# A nanobody against bacterial pyridoxamine 5-phosphate oxidase

Target sequence: MSTNLEQAAQEYRTLLQSFRSLCLATVDETGKPDLSYAPHVLSPKGWFYVFLSDLARHTGLLRASGCASVLLIEAEAQAQEIFVRKRISFQCQAVQVERESKEWGQIMAEFEQQFGEIVTLLKELEDFHLFRLTPESGLFVKGFGQAFSIGGDQLDELQHLAPGPKV

Starting nanobody: QVQLQESGGGLVQAGGSLRLSCAASGSLLSIIEMGWYRQAPGKLRELVAAITAKGTATYADSVKGRFTISRDNAKNTVYLQMNSLKAEDTAVYYCNARRFVDMVFTDYWGQGTQVTVSS

The two are predicted to dock like this:
Amino acid sequence: MSTNLEQAAQEYRTLLQSFRSLCLATVDETGKPDLSYAPHVLSPKGWFYVFLSDLARHTGLLRASGCASVLLIEAEAQAQEIFVRKRISFQCQAVQVERESKEWGQIMAEFEQQFGEIVTLLKELEDFHLFRLTPESGLFVKGFGQAFSIGGDQLDELQHLAPGPKV
Amino acid sequence: QVQLQESGGGLVQAGGSLRLSCAASGSLLSIIEMGWYRQAPGKLRELVAAITAKGTATYADSVKGRFTISRDNAKNTVYLQMNSLKAEDTAVYYCNARRFVDMVFTDYWGQGTQVTVSS
Repeated sequence: MSTNLEQAAQEYRTLLQSFRSLCLATVDETGKPDLSYAPHVLSPKGWFYVFLSDLARHTGLLRASGCASVLLIEAEAQAQEIFVRKRISFQCQAVQVERESKEWGQIMAEFEQQFGEIVTLLKELEDFHLFRLTPESGLFVKGFGQAFSIGGDQLDELQHLAPGPKV
Repeated sequence: QVQLQESGGGLVQAGGSLRLSCAASGSLLSIIEMGWYRQAPGKLRELVAAITAKGTATYADSVKGRFTISRDNAKNTVYLQMNSLKAEDTAVYYCNARRFVDMVFTDYWGQGTQVTVSS
């Protein structure tokens, strides 16, 4: 692996771990998009988890469609260049995690560790639901001409994307 | 979308007791706490007691040991038992329900019930 690719991979991992919430894109039955955000937990396997109320539109959309896109993007105040803000996006499958499962217990403990007492209150409410967002494909952008696809079993293998044909 | 109806207020002699009730109706999804606030003339509305869905209660220092909050989840009703009442407990008491959705707290309020403690 080249030194440039290894540096990009390290930058990707650092950026990925720096976020406590994600932008969430969902879709209704007619293809109309909905945009929102949620605090998340990231597992070692590269899976995202969100804990959402039935009152929020994105909860029903996730349940019905079984898919979502996520965006992790640096704040505008941190961007050196607004046209190429550093960002990571994924196309994901979405599955509701059953409240009585081992996975639910493990992930909700992680939510409590990261976000504290508010999670202790919310997890007692039956209308809050845990969703697993499993990435199927991903993109990391760190600058002009510096875009990478994200792959591998743990979503940690980058491949530089070649620019399109010259016009 | 949440309606709260207080009852049980009135006039009571110092040292006496009252029990306030708050019946909740409408959409009760994502309500993390219910409780009681009070407001005396010329003062800000202040927390008296709150209770979570699991039954964990918190109290203002000025009422600890004298007031008890409880809830009946089957009736969607929250109660405030007020014992050893003092003149300074005189206020309008408001029921509150707090919802948390999309990182926003929303408070719902009842119309209030007057409690007057005579000495």

The target is a bacterial pyridoxamine 5-phosphate oxidase, possibly a single domain of it. Its site combines a greasy helical patch (I118, L121, L122), a loop bearing L125 and D127, and a neighbouring surface around Y37, S53 and L55.

The starting nanobody places CDR1 against target S53, L55, D127 and F128, and CDR2 against L121. CDR3 stretches from the helix across L55 to Y37 and P39. Numbering is sequential along each chain, with no antibody scheme applied.

Every structure and binding effect here, however plausible, is a prediction and has not been measured. All replacements are in the nanobody, and each mutant is compared with the working design, the best up to that point.

## 1. L29N and I32L

This CDR1 pair ranks worse. Binder L29 originally lies against target L55 and D127, while I32 grazes L121, L122 and L125. The mutant has no reliable pose, so its contacts are unknown. Polar asparagine may be a poor partner for L55, but the two effects cannot be separated.

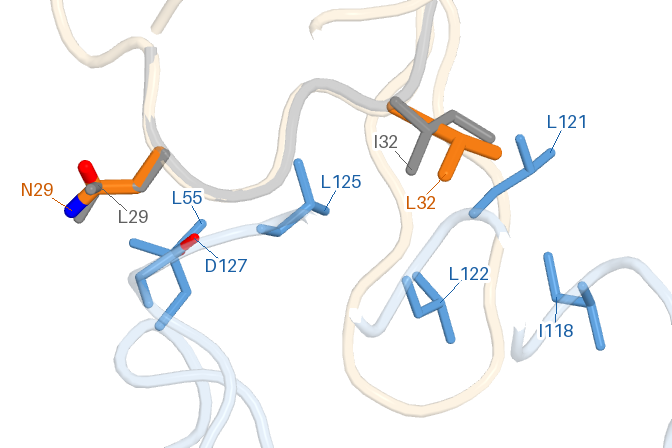
L29N and I32L near target L55, L121, L122 and D127, with old side chains gray, new ones orange and target residues blue. Each close-up shows one of several predicted models, with close polar atoms joined by dashes; the text counts only contacts that most of the models share.

## 2. F100R and V101I

Together, F100R and V101I in CDR3 give a predicted loss. Binder F100 rests on target I118 and L122, and V101 on S53 and L55; the model cannot place the mutant with confidence. Putting a charge against two hydrocarbon side chains seems the likelier problem, though the extra bulk of isoleucine could also matter.

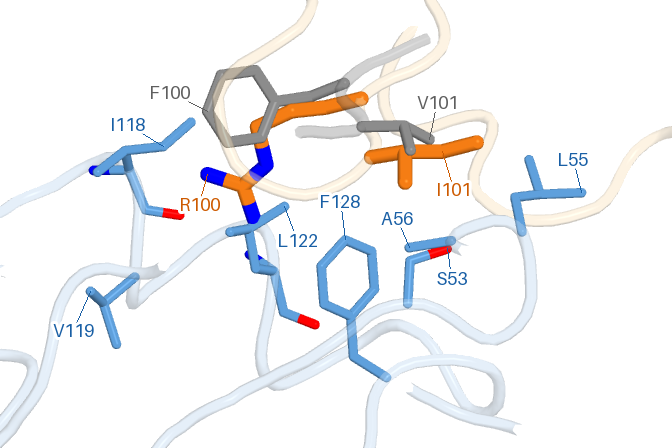
F100R and V101I laid onto the earlier pose, with target S53, L55, I118 and L122.

## 3. F100Y

With F100Y alone, the ranking is essentially unchanged. Tyrosine covers target I118 and L122 as phenylalanine does, suggesting that the ring does the work and the hydroxyl is tolerated. The working design keeps F100.

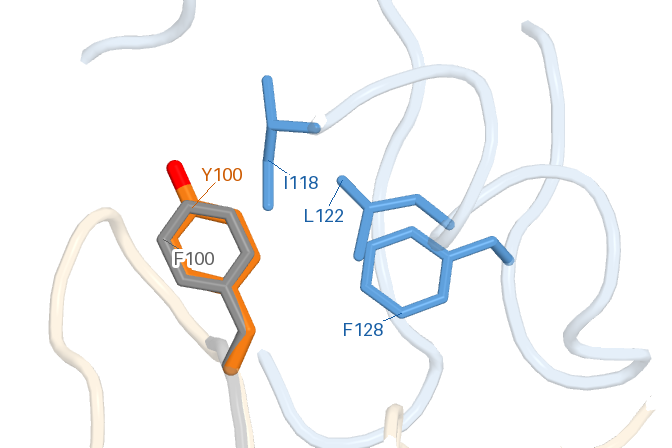
F100Y beside target I118, L122 and F128.

## 4. S30G, F100S and F105L

The mutant carrying S30G, F100S and F105L is less likely to bind, by the model, and its position is uncertain. Binder S30 normally hydrogen-bonds to target S53 and D127 and touches F128, while F100 and F105 both lean on I118. The replacements remove a bonding hydroxyl and both rings, and any of these losses could be responsible.

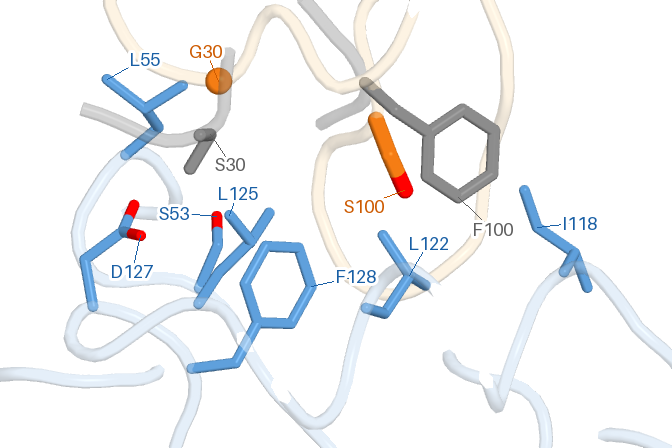
S30G and F100S with target S53, I118, L122 and D127.

## 5. I31M and I32L

Combining I31M with I32L ranks lower. Both CDR1 isoleucines only brush the target, I31 at L125 and I32 at L121, L122 and L125. No dependable pose emerges, and those faint contacts do not explain why two conservative replacements should hurt.

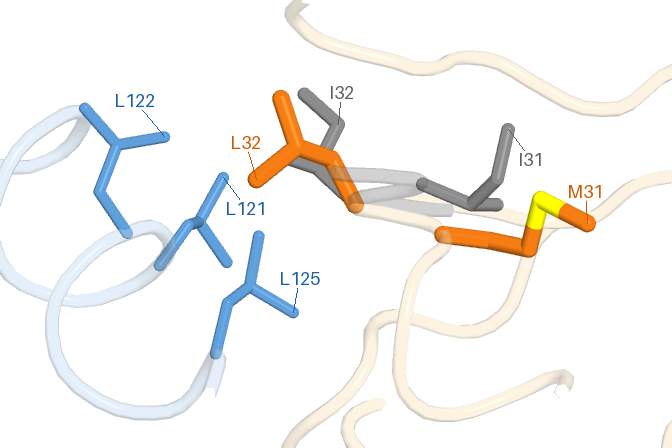
I31M and I32L superimposed on the earlier pose, near target L121, L122 and L125.

## 6. L29N, R99F and F105V

This triple replacement is predicted to diminish binding. In the working design, L29 and R99 both contact target L55, and F105 contacts I118. The mutant's placement is unresolved. Less hydrophobic cover at 29 or 105 may contribute, as may exchanging a flexible arginine for a rigid ring.

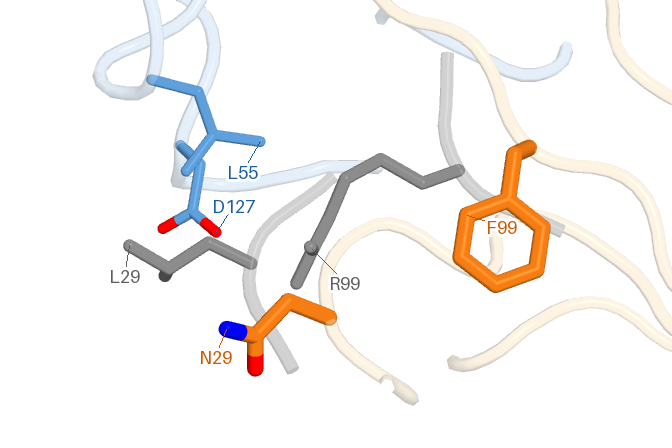
L29N and R99F beside target L55 and D127.

## 7. I32L, T52S and T56R

I32L, T52S and T56R bring a large predicted gain, and all three enter the working design. Binder L32 settles against target L121, which isoleucine only skimmed. In CDR2, S52 hydrogen-bonds to target E124, where threonine lay against L121. Binder R56 forms a salt bridge with target E117, whereas T56 had no lasting contact.

Nearby, binder E33 now meets L121, and the backbones of binder A53 and K54 hydrogen-bond to E124, although S30 loses touch with F128. CDR2 appears to suit the acidic side of the helix better, offering hydrogen-bond donors and a positive charge. No single replacement can take the credit, and I32L also appears in two mutants that rank worse.

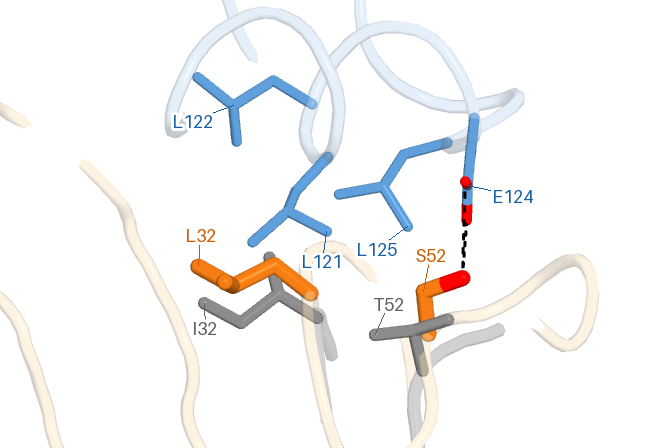
I32L and T52S with target L121, L122, E124 and L125.

## 8. F100K

F100K ranks far worse. The ring that covers target I118 and L122 gives way to a flexible, charged chain, and the model finds no convincing pose. Tyrosine is tolerated here and the arginine and serine mutants rank lower, so this patch probably prefers a broad, uncharged ring.

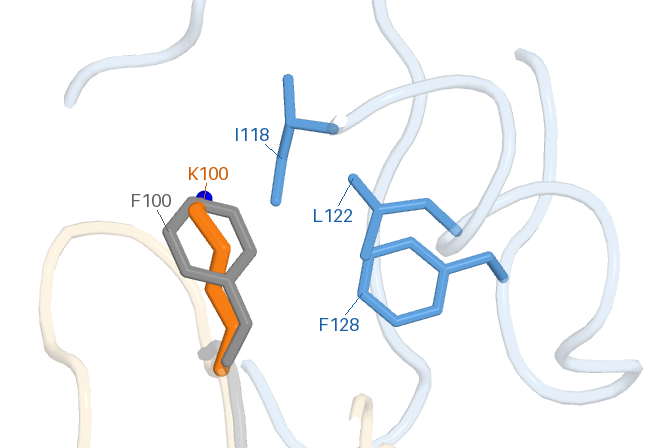
F100K near target I118, L122 and F128.

## 9. L32F, E33D and A53V

A large predicted loss follows L32F, E33D and A53V. Beforehand, binder L32 and E33 sit against target L121, and the A53 backbone bonds to E124. The new arrangement cannot be modelled reliably. The larger side chains may crowd the helix, or aspartate may be too short to reach L121.

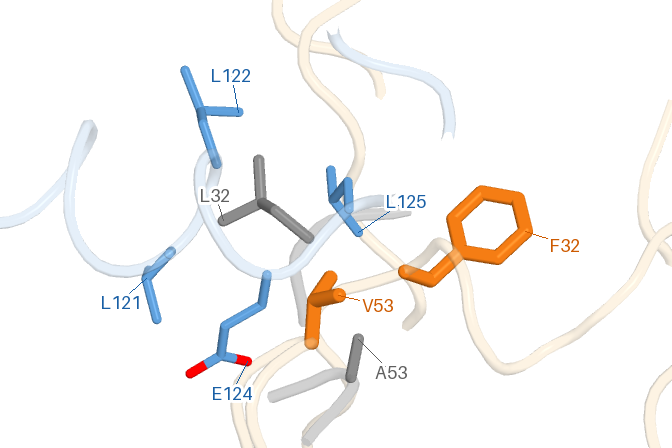
L32F and A53V overlaid on the earlier pose, with target L121, E124 and L125.

## 10. A53L and F105L

With A53L and F105L, the design is much less likely to bind, by the model. Binder L53 touches target L125 but lacks alanine's backbone hydrogen bond to E124. L105 does not keep phenylalanine's hold on I118. The new greasy contact seems poor compensation, though either replacement could dominate.

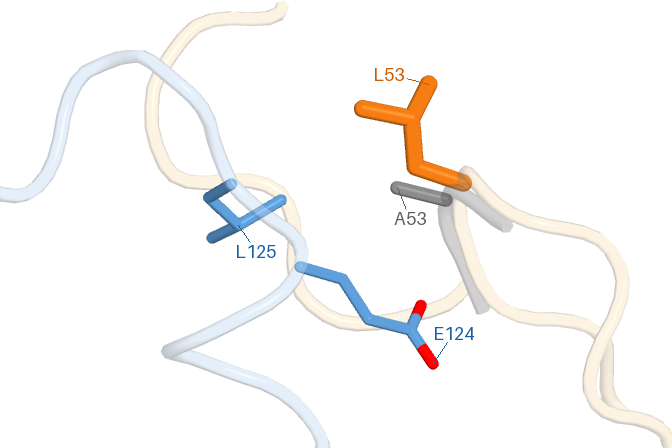
A53L beside target E124 and L125.

## 11. F100Y and V101Y

The two tyrosines, F100Y and V101Y, are predicted to boost binding and are carried forward. Binder Y100 retains the contacts with target I118 and L122. Y101 lies on target L55 and A56, as valine does in the preceding design, and binder M103 additionally reaches A38.

A broader ring at 101 may cover the loop more fully. F100Y alone is neutral, which points toward V101Y, but that comparison comes from an earlier background.

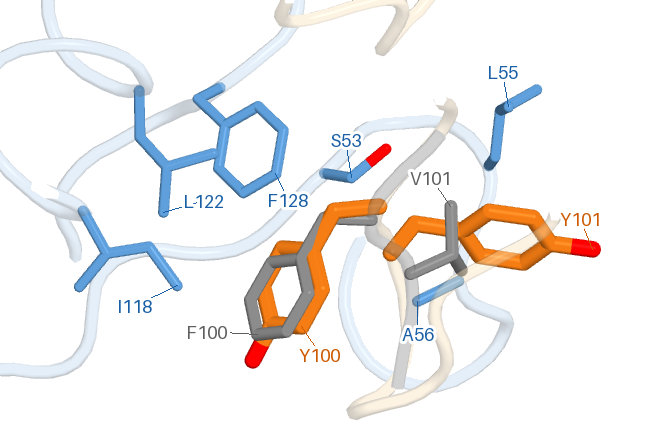
F100Y and V101Y with target L55, A56, I118 and L122.

## 12. D102N and M103F

D102N with M103F ranks lower, so neither is kept. Binder 102 still touches target A56, and 103 still touches Y37, A38 and P39. These unchanged partners leave the result unexplained. The lost charge or a bulkier, stiffer side chain at 103 might be responsible.

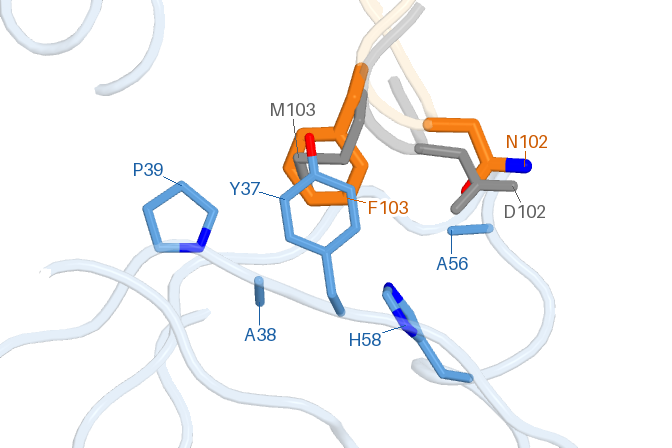
D102N and M103F near target Y37, A38, P39 and A56.

## 13. A53P

The model predicts a loss for A53P. Proline has no backbone NH to donate, and the hydrogen bond to target E124 is replaced by simple contact with E124 and L125. The nanobody also shifts: its L29 leaves target L55 and D127, and its S30 gives up the bond to target S53 while gaining bonds to E126. The original backbone bond may therefore help position CDR1 as well as CDR2.

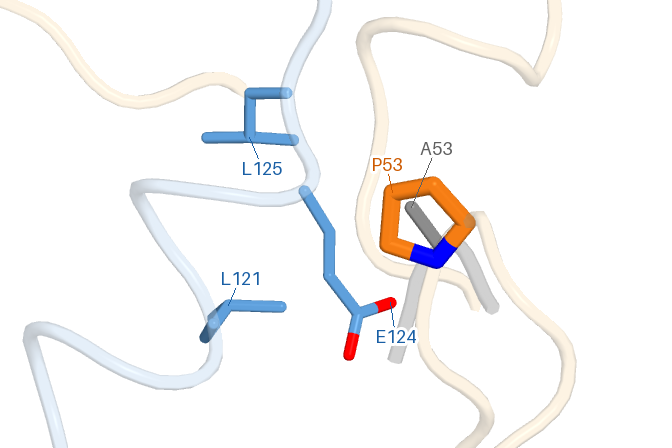
A53P with target L121, E124 and L125.

## 14. M103G

M103G ranks far better and joins the working design. Methionine lies across target Y37, A38 and P39, whereas glycine only grazes Y37. Meanwhile, binder Y101 gains contact with target S53. Removing the side chain, or allowing the backbone more freedom, may let CDR3 seat its tyrosine better. That reading also fits the lower rank of the mutant with phenylalanine here.

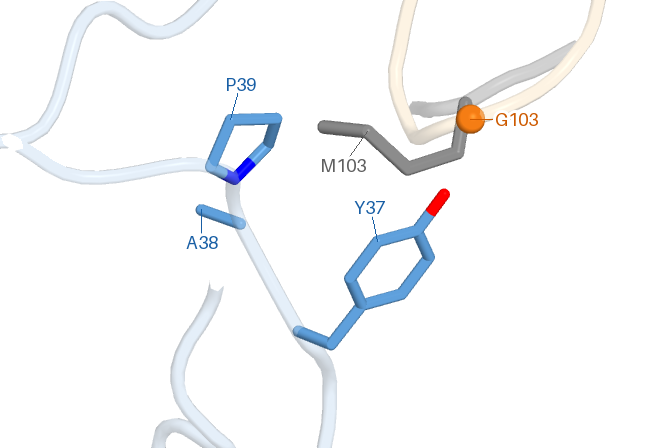
M103G beside target Y37, A38 and P39.

## 15. Y101G

Y101G is predicted to diminish binding, and the tyrosine stays. Its ring spans target S53, L55 and A56, while glycine makes only slight contact with S53 and L55. Binder S30 picks up a contact with L55, apparently too little to make up for the ring.

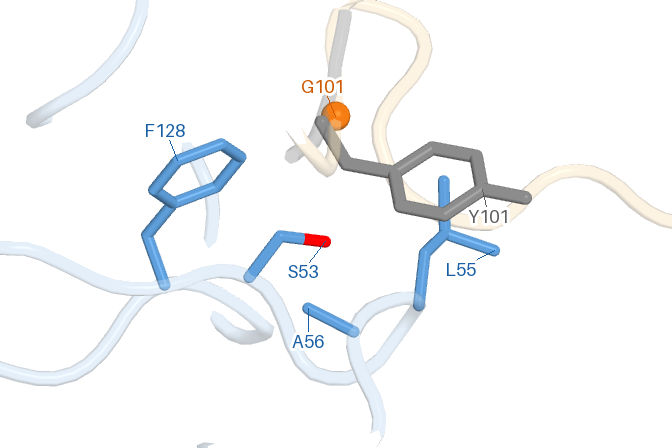
Y101G near target S53, L55, A56 and F128.

## The final design and what the target favors

The best design overall is mutant 14, which carries I32L, T52S, T56R, F100Y, V101Y and M103G. It ranks far better than the start and has a confidently predicted interface.

Final nanobody: QVQLQESGGGLVQAGGSLRLSCAASGSLLSILEMGWYRQAPGKLRELVAAISAKGRATYADSVKGRFTISRDNAKNTVYLQMNSLKAEDTAVYYCNARRYYDGVFTDYWGQGTQVTVSS

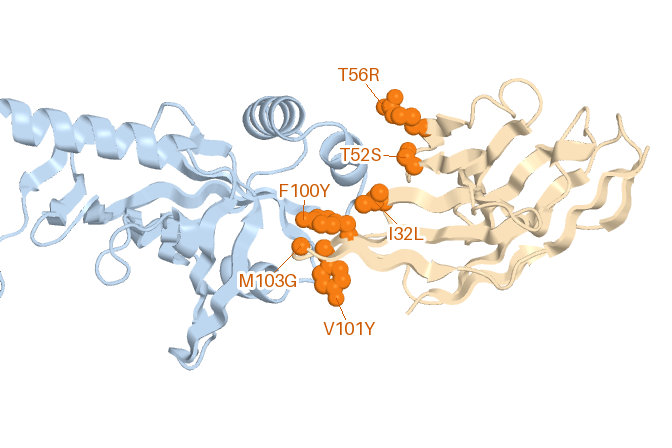
The final complex, with the target pale blue, the nanobody pale orange and side chains that differ from the start as orange spheres.

The predictions favor hydrophobic cover on the target's helix. Binder L32 meets L121 and L122, an aromatic ring at 100 meets L122, and F105 meets I118. Around target L55, they favor a substantial side chain at binder 101, with tyrosine also covering target S53 and A56. Binder L29 and R99 add contact with L55, though neither is tested alone.

Polar contacts flank this packing. Binder S30 hydrogen-bonds to target S53 and D127. Target E124 engages binder S52 and the backbones of A53 and K54, and in the final model it replaces E117 as the salt-bridge partner of R56. This side of the site appears to want hydrogen-bond donors, a positive charge and a small residue with a free backbone NH at binder 53.

The predictions argue against a positive charge at binder 100, proline at 53 and glycine at 101. Larger side chains at 53 and smaller ones at 105 are also suspect, though they appear only in combinations. At 103, glycine is favored over methionine despite touching less of the target.